# Side-chain preferences of a minibinder against IorB

The target is the bacterial indolepyruvate oxidoreductase subunit IorB, with the sequence: MSNVKSVMIVGVGGQGTLLASRVLGSAMLSQGVDVKVSEVHGMSQRGGSVVTYVRYGDKVYSPIIAQGEADVLLAFEALEAARYLPWLKPEGTVVVNTQQMDPMPVVTGVAEYPKDILGKVREQGVKVVALDALGMAEEAGSSKAVNVVLIGAMAKKLDLPKEVWIDTIKETVPSKFIDMNLKAFELGYNADV

The starting design is a minibinder of 94 residues: GKKEREEMLEKLVNHSVDTFLLMAENIPEFEIKLIVKNAKGDVIVFDLDADKLKKMSRKELEDFFRNLILKFMKKTGSPATEVEVEIIYSIKPQ

The site centres on a target strand running from Val35 to Ser44. The binder's third strand and the loop after it lie antiparallel to this segment, with binder Val83, Val85, Ile87, Tyr89 and Ile91 forming backbone hydrogen bonds to target Met43, His41, Glu39, Val37 and Val35, respectively. The binder's first helix covers target Glu39, His41 and Met43 and reaches a target helix at Leu18 and Arg22.

All structures and outcomes here are computed, and none rests on a measurement. Each round makes one or more swaps in the baseline, the best design so far, and is judged against it.

## Round 1. Positions 12 and 88

The binder receives arginine in place of Leu12 and leucine in place of Ile88. Leu12, on the first helix, rests against target His41, while Ile88, on the third strand, meets target Pro63.

The variant ranks lower, and both swaps are dropped. It cannot be placed reliably on the target, so its contacts are unknown. A long, charged side chain may fit poorly beside His41, but the altered branching at position 88 could also be responsible.

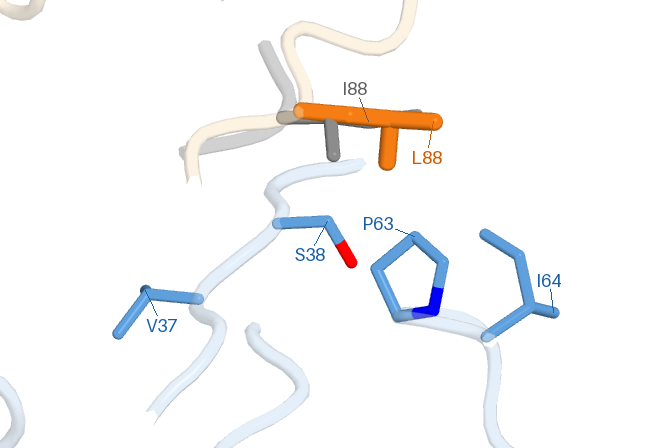
Leucine in place of Ile88 near target Val37, Ser38, Pro63 and Ile64, with the old side chain gray, the new one orange and target residues blue. Dashes in these pictures mark polar contacts in a single prediction; only those that persist from model to model count as bonds in the text.

## Round 2. Position 80

This round puts methionine in place of Ala80, a binder loop residue that only grazes target Met43.

Predicted affinity falls, and alanine stays. No dependable model of the complex emerges. The loop may accommodate a large side chain poorly, although so marginal a contact does not explain the loss.

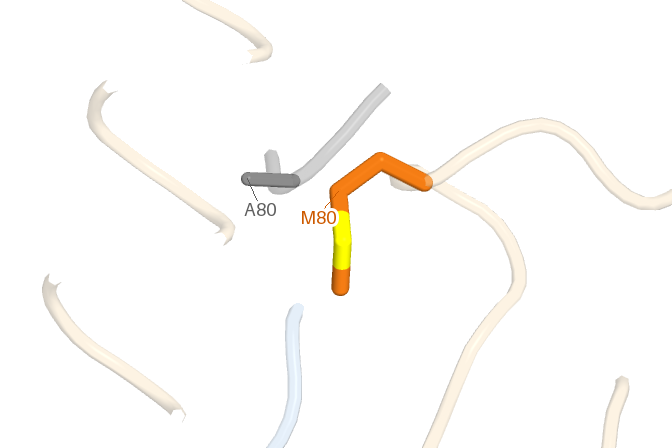
Methionine in place of Ala80, with no target residue near enough to be drawn.

## Round 3. Positions 12 and 90

Serine in place of Leu12 is combined with glutamate in place of Ser90. In the baseline, Leu12 touches target His41, and Ser90, on the third strand, lies against target Lys36.

Predicted binding is weaker, with the binder's position uncertain, and the baseline stands. Glutamate could in principle pair with the lysine, but any such benefit is not enough. Lost hydrophobic bulk at position 12 is a plausible cause, though the swaps cannot be separated.

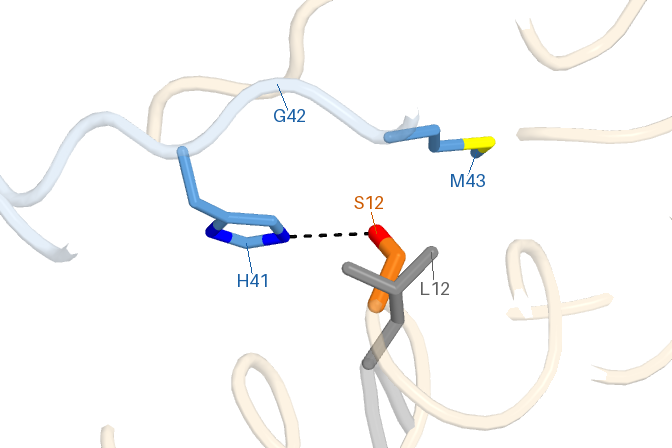
Serine in place of Leu12, beside target His41, Gly42 and Met43.

## Round 4. Position 87

The swap is valine in place of Ile87, a third-strand residue whose backbone bonds to target Glu39 and whose side chain reaches target His41.

The ranking is essentially unchanged, so isoleucine is retained. Valine keeps the backbone bond but loses the His41 contact, while binder Ala39 gains one with target Met43. Both side chains are β-branched and suit a strand, which may matter more here than the extra carbon.

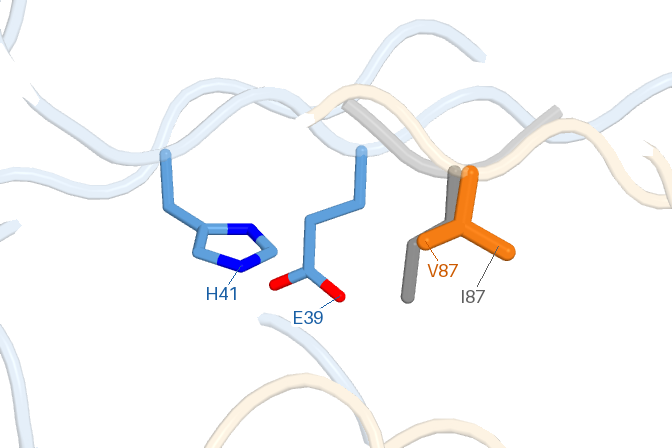
Valine in place of Ile87, with target Glu39 and His41.

## Round 5. Position 15

The first helix takes aspartate in place of His15, whose ring lies against target Glu39 and His41.

This design ranks lower and is set aside. Its docking is too uncertain to interpret, but aspartate probably cannot cover the surface the ring does, and its charge may also repel Glu39.

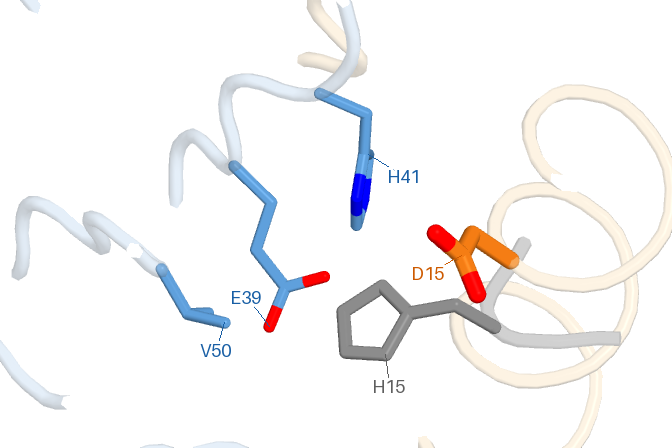
Aspartate in place of His15, near target Glu39, His41 and Val50.

## Round 6. Position 86

Tyrosine is tried in place of Glu86, which extends from the third strand to form a hydrogen bond with target Ser38 and touch target Val40.

Predicted affinity falls, leaving the baseline as it is. The variant has no well-defined binding mode. A rigid aromatic ring may be unable to reproduce the bond to Ser38, or may crowd this part of the sheet.

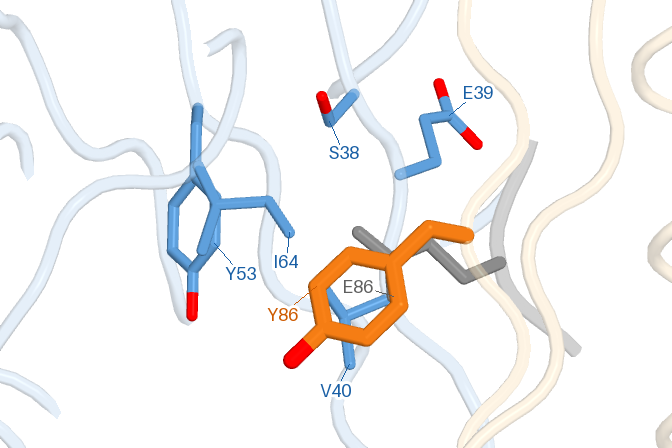
Tyrosine in place of Glu86, among target Ser38, Glu39, Val40, Tyr53 and Ile64.

## Round 7. Position 27

Here the binder carries valine in place of Ile27, a residue in the loop after the first helix that contacts target Leu29.

The result is weaker predicted binding, and the swap is discarded. With no trustworthy structure of the complex, one can only suggest that the shorter side chain weakens hydrophobic packing, either against Leu29 or within the binder.

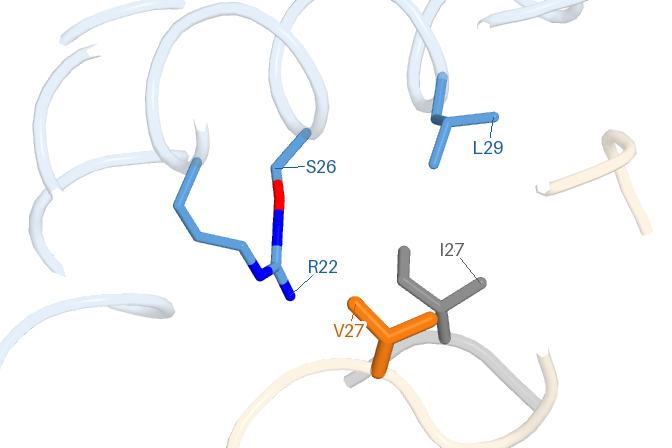
Valine in place of Ile27, with target Arg22, Ser26 and Leu29.

## Round 8. Positions 12 and 15

Adjacent turns of the first helix change together, with histidine in place of Leu12 and asparagine in place of His15. Both original residues touch target His41, and His15 also meets target Glu39.

The variant ranks far lower and is not kept. It finds no convincing placement on the target. The swaps may jointly strip away the cover over His41, which would agree with the earlier losses at these positions, but the share of each is unknown.

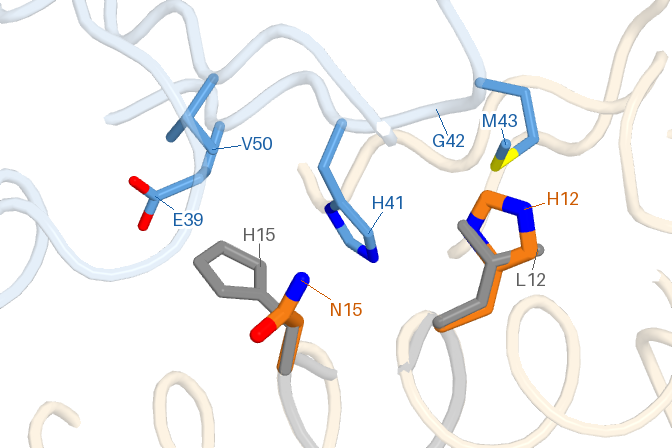
Histidine in place of Leu12 and asparagine in place of His15, laid onto the earlier design's pose beside target Glu39, His41, Gly42, Met43 and Val50.

## Round 9. Position 8

This round places isoleucine in place of Met8, which sits early in the first helix against target Met43.

Predicted affinity holds about level, and methionine remains. Isoleucine preserves the Met43 contact, while binder Ser90 exchanges simple contact with target Lys36 for a hydrogen bond. Either hydrophobic side chain appears adequate.

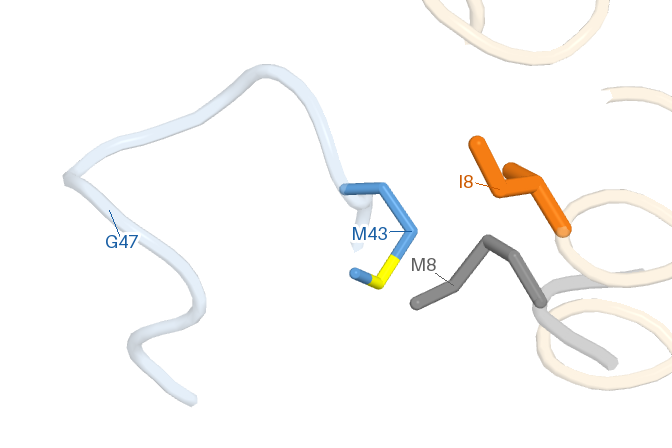
Isoleucine in place of Met8, near target Met43 and Gly47.

## Round 10. Positions 19 and 84

Valine in place of Thr19 accompanies phenylalanine in place of Glu84. Thr19, on the first helix, touches target Leu18, and Glu84, on the third strand, lies over target Val40.

The design ranks far higher and becomes the baseline, carrying both swaps forward. The binder shifts, with Val19 now against target His41 and Phe84 spanning target Val40 and Gly42. Binder Lys11 and Leu12 engage target Met43, and binder His15 forms a hydrogen bond to the His41 backbone. In exchange, binder Leu12 and Ser16 release His41, and binder Leu22 leaves Leu18.

Because glycine has no side chain, Gly42 probably leaves a hollow beside Val40 that an aromatic ring can fill. This round alone cannot divide the credit between the swaps.

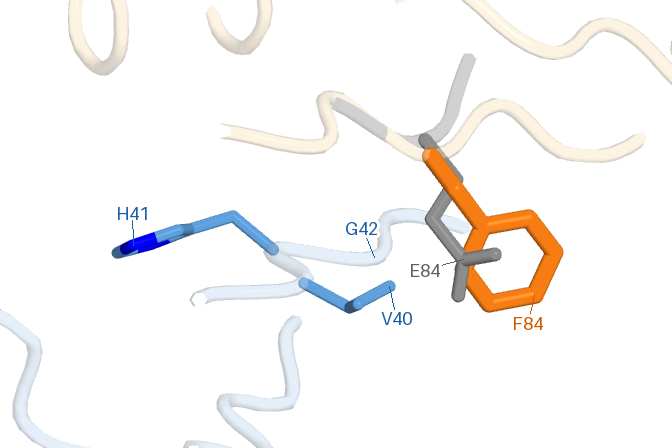
Phenylalanine in place of Glu84, with target Val40, His41 and Gly42.

## Round 11. Position 88

The third strand takes asparagine in place of Ile88, which in the current baseline touches target Ser38 and Pro63.

Predicted binding is stronger, and Asn88 joins the baseline. It keeps the Pro63 contact and forms a hydrogen bond to Ser38, while binder Glu86 loses its own bond to that serine and binder Tyr89 parts from target Glu39. A compact, neutral amide seems a better partner for the serine hydroxyl than a hydrocarbon is.

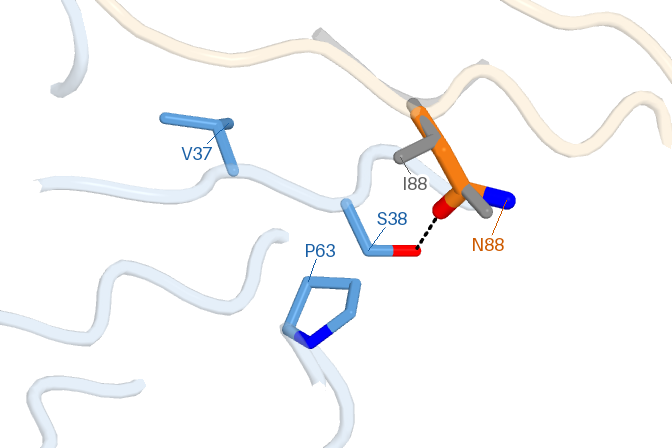
Asparagine in place of Ile88, beside target Val37, Ser38 and Pro63.

## Round 12. Position 84

Glutamate in place of Phe84 restores the starting residue where the ring covers target Val40 and Gly42.

Predicted affinity falls sharply, so phenylalanine stays. The binder moves, and Glu84 touches target Ser44 instead. Binder Met23, Glu82 and Tyr89 lose their packing against target Glu39, Ser44 and Val37, respectively. Since Val19 is still present, this round isolates a large contribution from Phe84, whose ring probably anchors the binder's orientation.

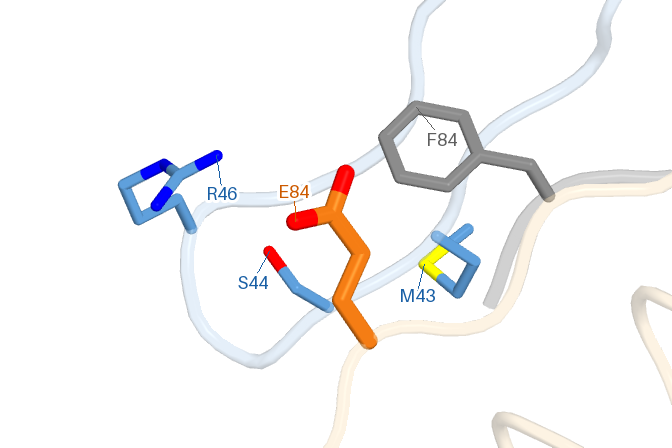
Glutamate in place of Phe84, with the old binder laid onto the new pose near target Met43, Ser44 and Arg46.

## Round 13. Position 88

The swap is glutamate in place of Asn88, the strand residue that bonds to target Ser38 and rests on target Pro63.

The variant ranks far lower, and asparagine is retained. No reliable arrangement of the complex is found. Glutamate can also accept hydrogen bonds, so polarity alone seems insufficient; its greater length, or its charge so near binder Glu86, may be the difficulty.

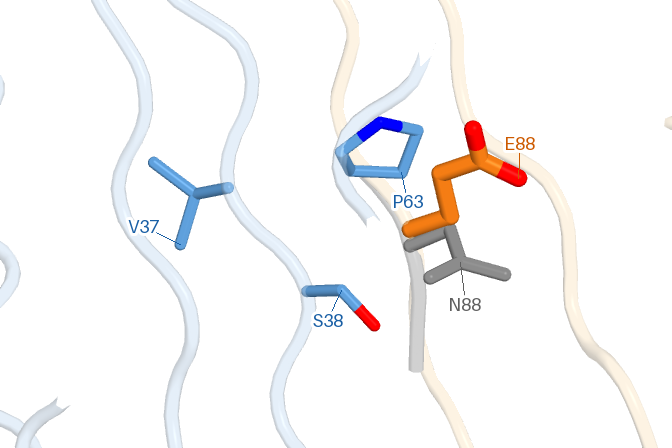
Glutamate in place of Asn88, with target Val37, Ser38 and Pro63.

## Round 14. Positions 43 and 84

The binder receives glutamate in place of Val43 and glutamate in place of Phe84. Val43, on its second strand, has no persistent contact with the target, whereas Phe84 covers target Val40 and Gly42.

Predicted binding is weaker, and neither swap is adopted. Glu43 likewise makes no lasting contact, and Glu84 reaches Val40 but not Gly42. As the binder shifts, its Lys11 and Leu12 leave target Met43, and its Met8 moves from target Gln45 to Met43. Leu12 returns to target His41, and binder His15 bonds to target Glu39. Loss of the ring is the likely cause, although the contacts do not establish why the penalty is smaller than in round 12.

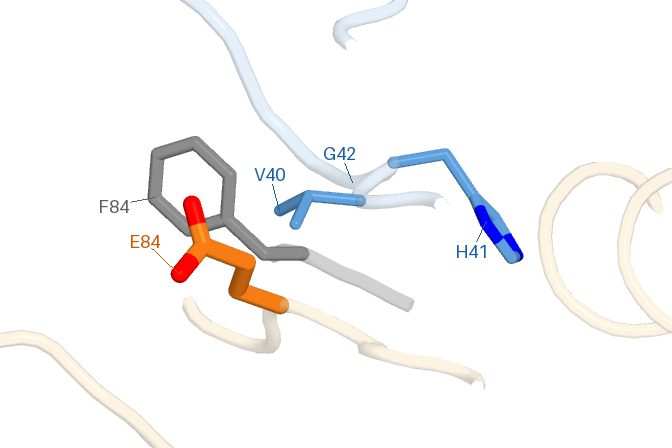
Glutamate in place of Phe84, beside target Val40, His41 and Gly42.

## Round 15. Position 91

Methionine is tried in place of Ile91, in the loop after the third strand. Isoleucine touches target Gly25, Leu29, Val35 and Val37, and shares a backbone hydrogen bond with Val35.

Predicted affinity rises, and the swap is kept. Met91 preserves the backbone bond and the contacts with Gly25, Val35 and Val37, while trading Leu29 for target Ser26. Its flexible, unbranched chain may fit more closely between the target's helix and strand.

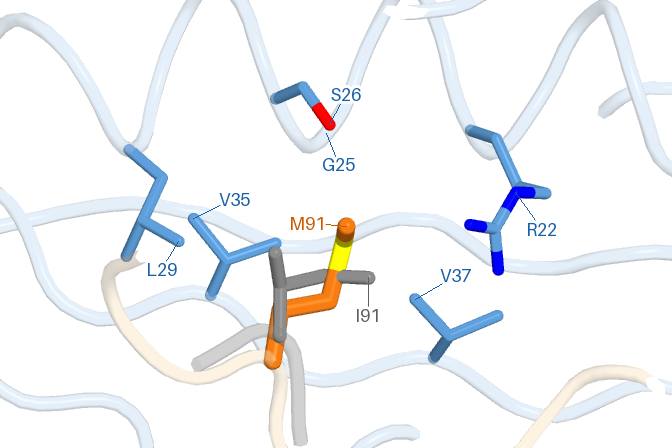
Methionine in place of Ile91, among target Arg22, Gly25, Ser26, Leu29, Val35 and Val37.

## The resulting design and the demands of the site

The best design overall is the one from round 15: GKKEREEMLEKLVNHSVDVFLLMAENIPEFEIKLIVKNAKGDVIVFDLDADKLKKMSRKELEDFFRNLILKFMKKTGSPATEVFVEINYSMKPQ

It differs from the start by Val19, Phe84, Asn88 and Met91. It ranks far higher than the starting design, and its interface is predicted with confidence.

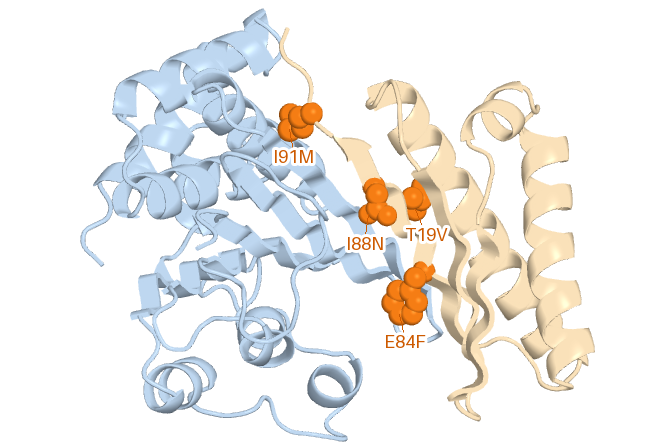
The whole final complex, with the target pale blue, the binder pale orange and the side chains that differ from the start as orange spheres.

The predictions favor a binder that pairs its backbone with the target strand from Val35 to Met43 and matches its side chains to each patch along it. The clearest preference is for an aromatic ring at binder position 84, over target Val40 and Gly42. Position 88 does best with a short, neutral amide facing target Ser38, and position 91 with a flexible hydrophobic chain between target Gly25 and Val37.

On the first helix, the predictions favor keeping His15 against target His41. Leu12 and Val19 supply nonpolar cover for target Met43 and His41, although neither is tested alone. Positions 8 and 87 each tolerate a conservative hydrophobic swap.

The changes to avoid, as modelled, are acidic residues at binder positions 15, 84 and 88, tyrosine at 86, methionine at 80, shortening of Ile27 and, less certainly, polar or charged residues at 12.